The nanobody in this tutorial covers a surface of the RRM domain of human La-related protein 6 where a helix lies beside the edge of a β-sheet. The helix presents hydrophobic side chains among glutamates and lysines, while the neighbouring strand offers backbone groups for hydrogen bonding. Every structure and every effect on binding described here comes from computation, not experiment.

Target sequence: KMLLVYDLYLSPKLWALATPQKNGRVQEKVMEHLLKLFGTFGVISSVRILKPGRELPPDIRRISSRYSQVGTQECAIVEFEEVEAAIKAHEFMITESQGKENMKAVLIGMKPP

Starting nanobody: QWQLVESGGGLVQAGGSLRLSCTASGFTLRIIPMGWYRQTAGNEREWVAFIITDLGPLYADSVEGRFTISRDNAKNTVYLQMNSLKPEDTAVYYCAAFAFDPRRNRFERYWGQGTPVTVSS

Residues are numbered sequentially along each chain, not by an antibody scheme, and all edits are in the binder. At the start, its CDR1 and CDR2 loops rest on the target helix, CDR3 spans helix and strand, and framework residues Tyr37, Trp47 and Trp111 cover target Thr40 and Val43. Each round is built on the current lead and compared with it, beginning with this design.

What does R106Y do in CDR3, beside the target strand?

Result: Predicted affinity falls. Binder Arg106 lies against target Ser46 and Arg48 and forms a salt bridge with target Glu79. Tyrosine keeps the packing and removes a positive charge next to Arg48, but gives up the bridge, and its ring apparently does not make up the difference.

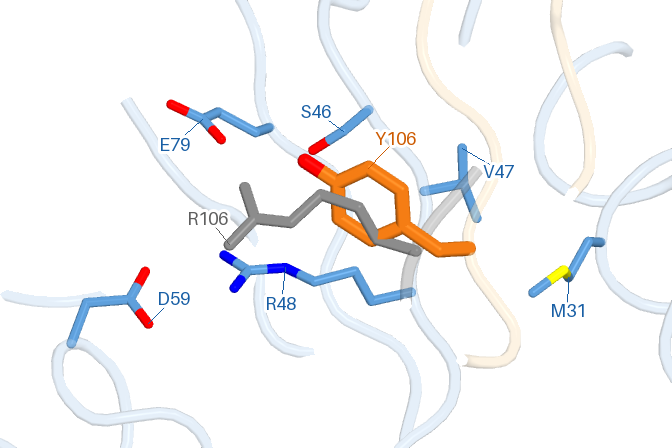
R106Y near target Ser46, Arg48 and Glu79, with the old side chain in gray, the new one in orange and target residues in blue. Here and below, any dashes link polar atoms that lie close in one sampled model; the text counts only contacts that most of the models share.

How does I52K, which puts a positive charge in CDR2, fare?

Result: The edit is predicted to be severely damaging. Binder Ile52 rests against target Glu32 and Lys36. With lysine there, the complex cannot be modelled reliably, so repulsion from Lys36 is only a possible cause.

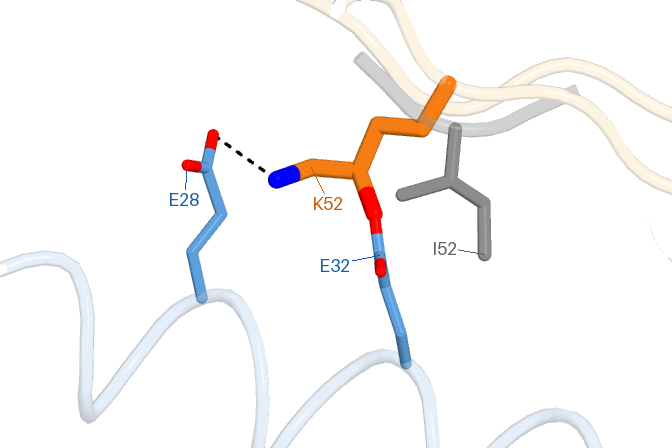
I52K near target Glu28 and Glu32, with the old binder laid onto the new pose.

What happens when P33Y+D54Y+R106H+R109V alters all three loops?

Result: Predicted affinity falls steeply, and no dependable binding arrangement emerges. In the current lead, binder Pro33 sits against the helix, while Asp54, Arg106 and Arg109 form salt bridges with target Lys29, Glu79 and Glu81, respectively. Crowding and lost charge pairs may both contribute.

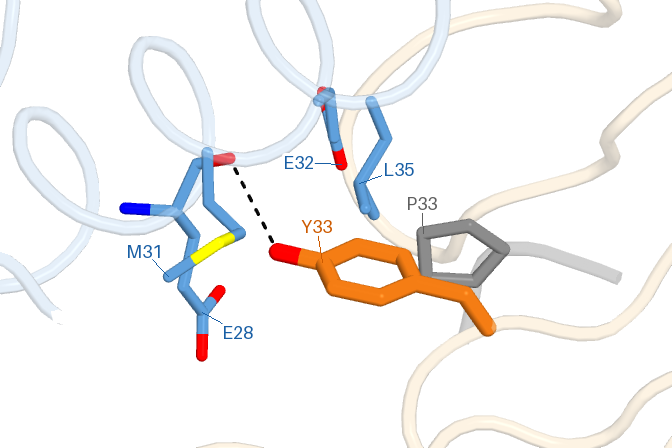
P33Y beside target Glu28, Met31, Glu32 and Leu35.

Where does L55E+F98I+R106Y+E108Y rank?

Result: Far below the current lead in predicted affinity, with the binder's placement uncertain. The set alters binder Leu55, which touches target Lys36, and shrinks Phe98, which reaches target Leu35 and Ile44. R106Y is already unfavourable alone, and binder Glu108 only grazes the strand, but their shares of the loss cannot be separated.

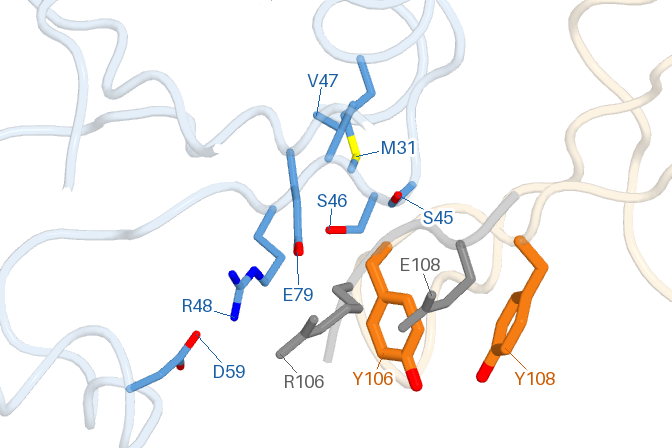
R106Y+E108Y along target Ser45, Ser46, Val47 and Arg48.

What about the larger ring of R106W?

Result: This is predicted to be damaging, though with some doubt. Tryptophan stays against target Arg48 but loses Ser46 and the salt bridge to Glu79. Binder Phe100 gains contact with the helix, seemingly too little to compensate.

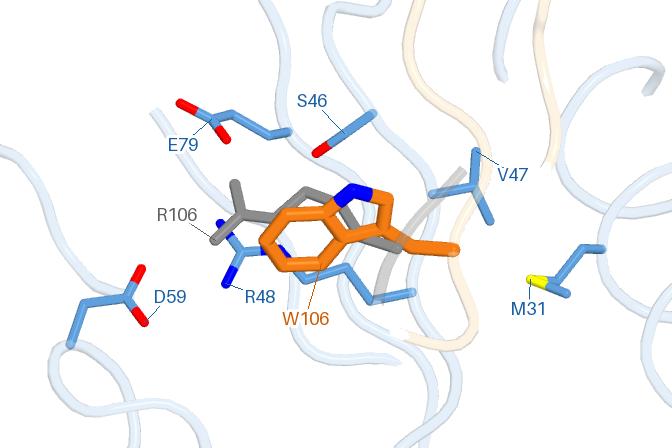
R106W beside target Ser46, Arg48 and Glu79.

How does the helix receive I52W?

Result: Predicted affinity falls. Tryptophan keeps isoleucine's contacts with target Glu32 and Lys36 and adds Leu35. However, binder Pro33, Phe50 and Leu55 each lose some packing on the helix, which suggests that the ring gains ground at its neighbours' expense.

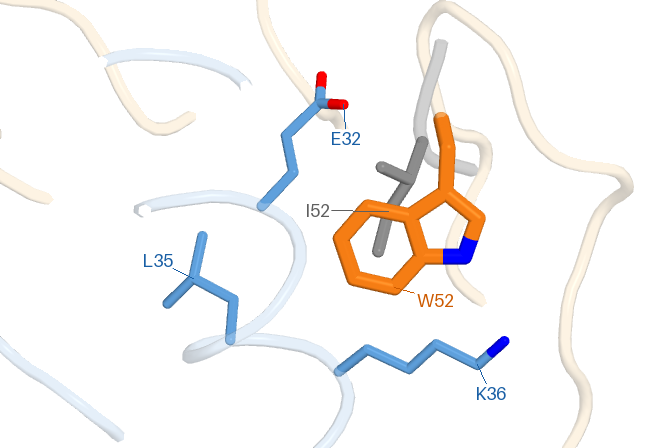
I52W against target Glu32, Leu35 and Lys36.

What follows from R30Y+L55W+F107L+R109Y?

Result: A large fall in predicted affinity, without a trustworthy model of the complex. Binder Arg30 has no stable partner in the current lead, but Leu55 and Phe107 both touch the helix, and Arg109 pairs with target Glu81. Tyrosine cannot form that salt bridge, one of several possible costs.

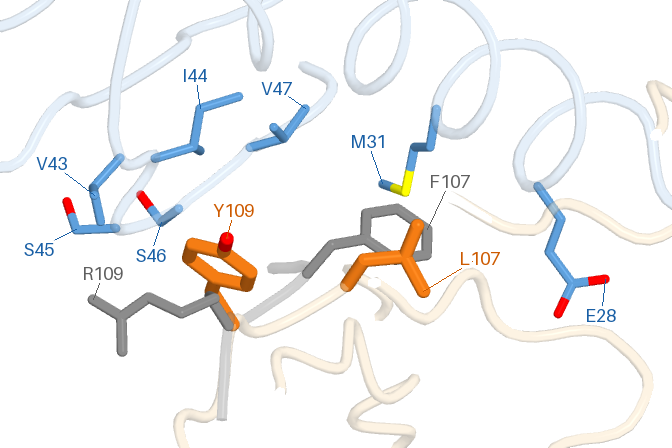
F107L+R109Y near target Met31, Ile44, Ser45 and Val47.

Does the negative charge of I52D help or hurt?

Result: In this lead, it is predicted to be highly damaging. Aspartate could pair with target Lys36, but it also replaces a hydrophobic side chain with an acid next to target Glu32. The modelled complex is too uncertain to show what happens.

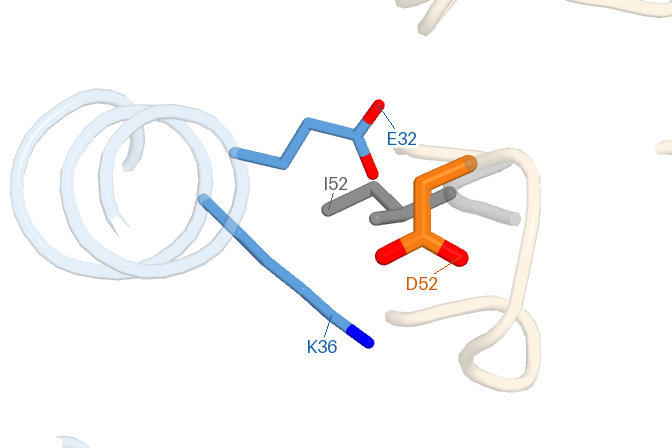
I52D beside target Glu32 and Lys36.

How does the polar set I52N+N105E+F107R+E108S perform?

Result: Predicted affinity falls sharply, and the binder finds no well-defined position. Binder Asn105 and Glu108 only brush the target, whereas Ile52 and Phe107 supply hydrophobic packing against the helix. Losing that packing is a plausible cause, though no edit is isolated.

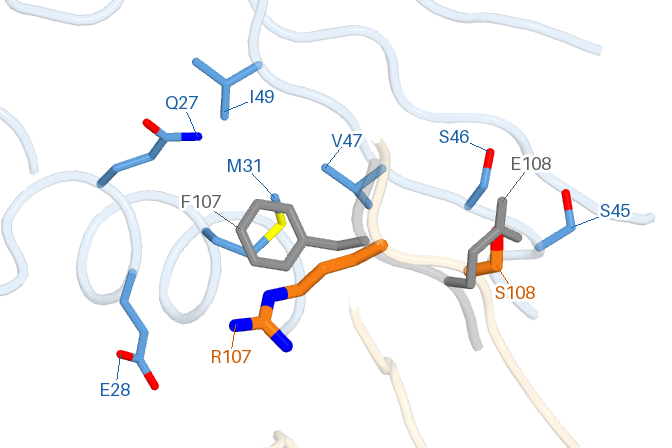
F107R+E108S near target Glu28, Met31, Ser46 and Val47.

What does the branched side chain of R106I bring?

Result: Predicted affinity rises slightly, and this variant becomes the current lead. Isoleucine keeps the packing on target Ser46 and Arg48, shedding both the like charge near Arg48 and the bridge to Glu79. Binder Asn105 gains a backbone hydrogen bond with target Ile49, and binder Phe100 meets the helix. Tyrosine makes a similar trade yet ranks lower, so isoleucine's compact, strand-friendly shape may be what matters.

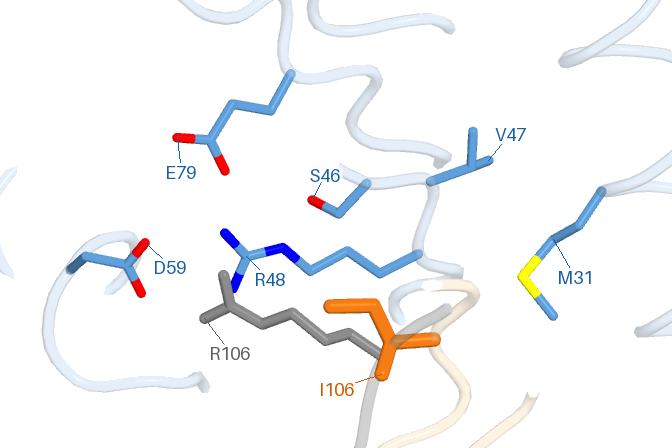
R106I beside target Ser46, Arg48 and Glu79.

Does the hydroxyl added by F100Y matter?

Result: The edit is predicted to be tolerated, with no clear gain, so Phe100 stays. Either ring lies against target Glu28 and Met31, and the hydroxyl finds no partner on the target.

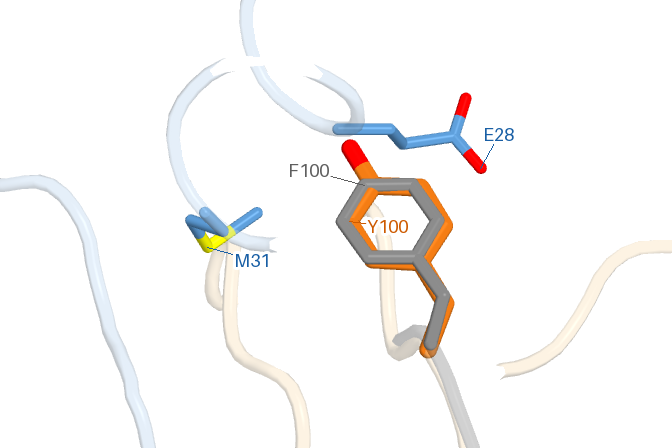
F100Y against target Glu28 and Met31.

What comes of I52D+P102R+F107A+E108T?

Result: The combination is predicted to be advantageous, and all four edits pass into the current lead. Binder Asp52 forms a salt bridge with target Lys36, despite lying near Glu32. Binder Ala107 gives up phenylalanine's contacts with target Glu28 and Glu32 but retains Met31, Leu35 and the backbone bond to Val47. Binder Arg102 and Thr108 make only glancing contact.

Meanwhile, binder Arg30 and Ile32 settle onto the helix, perhaps because the smaller residue 107 leaves room for CDR1. No single edit can take the credit, but the contrast with I52D alone shows how much the surrounding sequence matters.

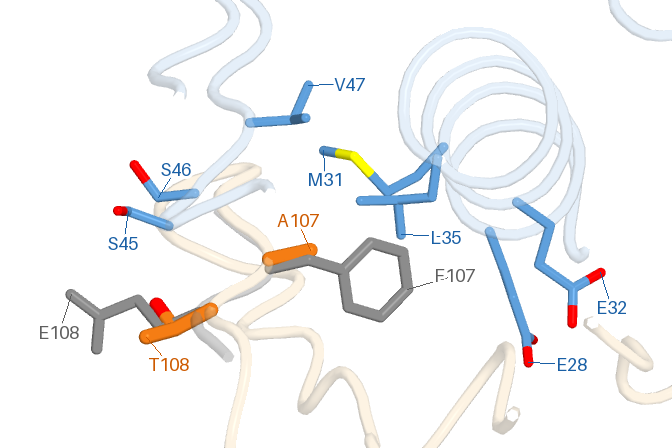
F107A+E108T near target Met31, Leu35, Ser46 and Val47.

What is the effect of the smaller, polar side chain in I106S?

Result: Predicted affinity falls. Serine still touches target Arg48 but no longer packs against Ser46, which suggests that isoleucine contributes useful surface as well as being uncharged.

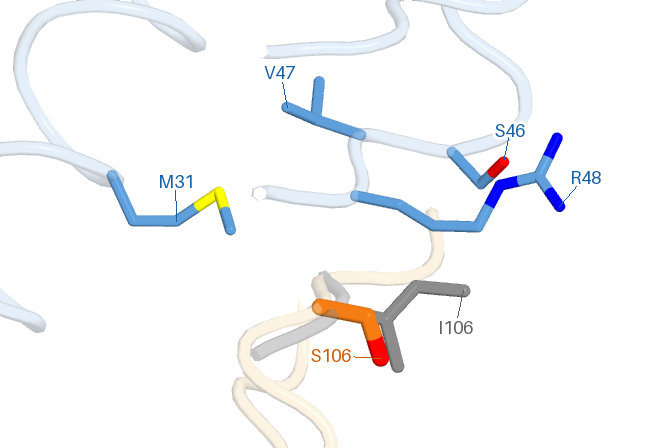
I106S beside target Ser46, Val47 and Arg48.

How does I32N+P33D+T53H+F100V compare?

Result: It is predicted to be strongly damaging. Binder Ile32 lies across target Glu28, Met31, Glu32 and Leu35, whereas asparagine makes hydrogen bonds but abandons both hydrophobic partners. Binder Asp33 brings a like charge to target Glu32, His53 loses threonine's hydrogen bonds to it, and Val100 lets go of target Gln27 and Met31. Any of these could contribute.

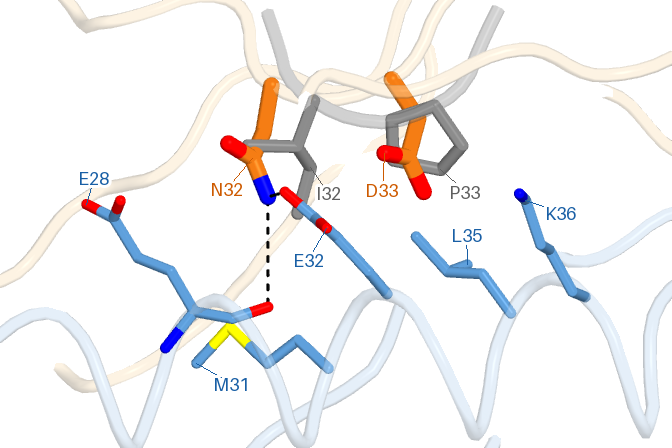
I32N+P33D facing target Glu28, Met31, Glu32 and Leu35.

What changes when G56Y adds a ring to CDR2?

Result: Predicted affinity holds about steady, and the edit is not kept. Binder residue 56 bonds to target Lys36 through its backbone, which glycine and tyrosine both manage.

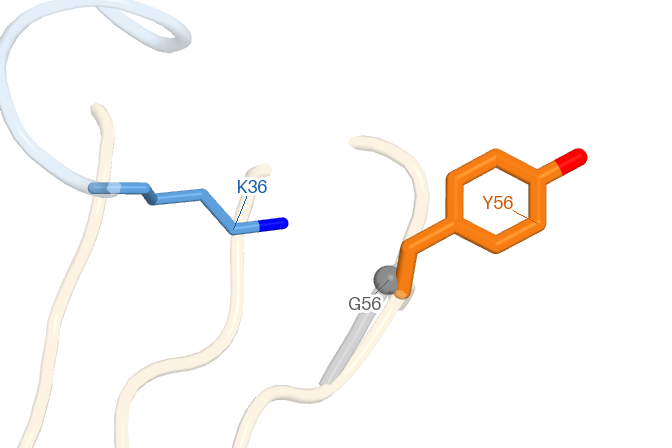
G56Y beside target Lys36.

What does I32K do next to the helix's glutamates?

Result: Predicted affinity falls a long way. The lysine forms salt bridges with target Glu28 and Glu32, but loses isoleucine's packing on Met31 and Leu35 and approaches the positive target Arg25. Charged groups are costly to pull out of water, so the new pairs probably cannot repay the lost hydrophobic contact.

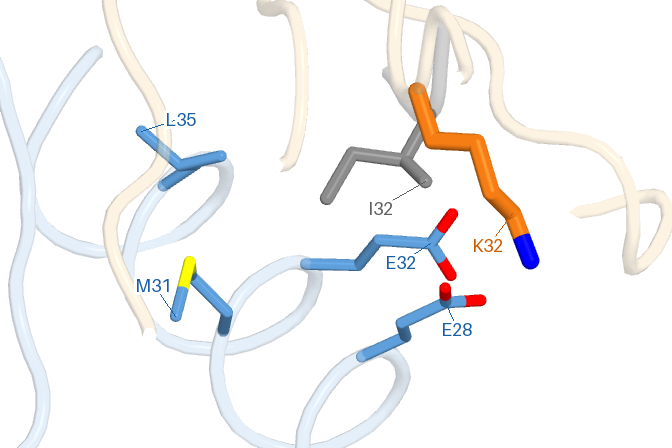
I32K among target Glu28, Met31, Glu32 and Leu35.

And P33V, one position along?

Result: A slight rise in predicted affinity makes this the current lead. Valine touches target Glu32 and Leu35 just as proline does, while binder Thr53 gains a hydrogen bond to target Lys29 and binder Arg109 slips off target Val43. A freer backbone may help the loops settle, but the contacts give no firm explanation.

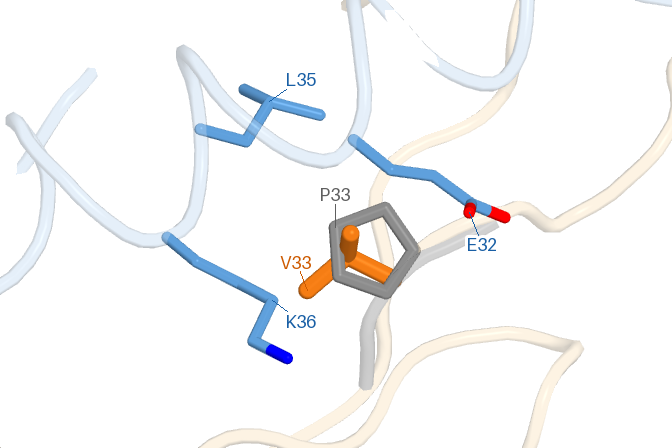
P33V against target Glu32, Leu35 and Lys36.

Does exchanging one positive residue for another in R30K make a difference?

Result: The swap is predicted to be tolerated without improving matters, so Arg30 remains. Both side chains form a salt bridge with target Glu28, and both sit near the like charge of target Arg25.

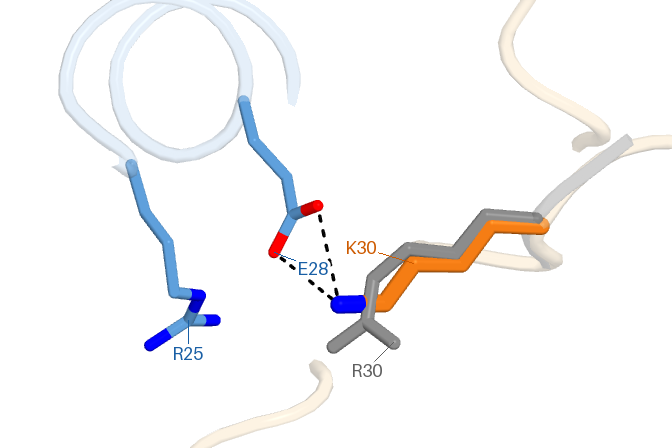
R30K near target Arg25 and Glu28.

How does V33E+D54Q+N105F+I106Q turn out?

Result: Predicted affinity falls, and the current lead stands. Binder Phe105 extends its reach to target Lys51 and Arg54. Against that, binder Glu33 loses packing on target Glu32, Gln54 lacks the salt bridge to target Lys29, and Gln106 loses target Ser46. Together, the losses appear to outweigh the added contact.

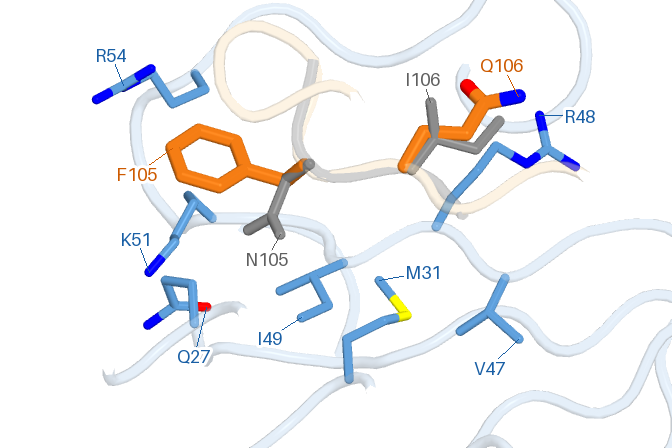
N105F+I106Q near target Gln27, Arg48, Ile49, Lys51 and Arg54.

The top-ranked design of the series carries P33V+I52D+P102R+R106I+F107A+E108T. Its predicted affinity is far above that of the start, and its interface is modelled with confidence.

Final nanobody: QWQLVESGGGLVQAGGSLRLSCTASGFTLRIIVMGWYRQTAGNEREWVAFIDTDLGPLYADSVEGRFTISRDNAKNTVYLQMNSLKPEDTAVYYCAAFAFDRRRNIATRYWGQGTPVTVSS

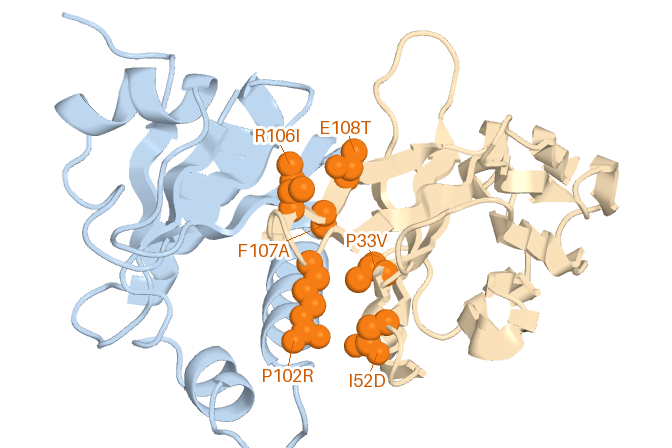
The whole final complex, with the target in pale blue, the binder in pale orange and side chains that differ from the start as orange spheres.

For this target, the predictions favour hydrophobic cover over Met31 and Leu35 of the helix, supplied by binder Ile32, Val33, Phe98, Phe100 and Ala107. Isoleucine at 32 is strongly preferred to lysine, valine at 33 is slightly preferred to proline, and position 100 accepts phenylalanine or tyrosine. Around that patch, binder Arg30, Asp52 and Asp54 pair with target Glu28, Lys36 and Lys29, and binder Thr53 adds hydrogen bonds. Lysine serves as well at 30. Asp52 and Ala107 are supported only as part of the set that includes Arg102 and Thr108.

Along the strand, the favoured design bonds the backbone of binder residues 105, 107 and 109 to target Ile49, Val47 and Ser45. Isoleucine ranks best of the residues tried at binder position 106. Binder Arg109 keeps its bridge to target Glu81, and the framework aromatics still cover target Thr40 and Val43, although no round tests these separately.

The predictions argue against large rings or serine at binder position 106, against lysine, tryptophan or a lone aspartate edit at 52, and against trading hydrophobic contact at 32 for salt bridges.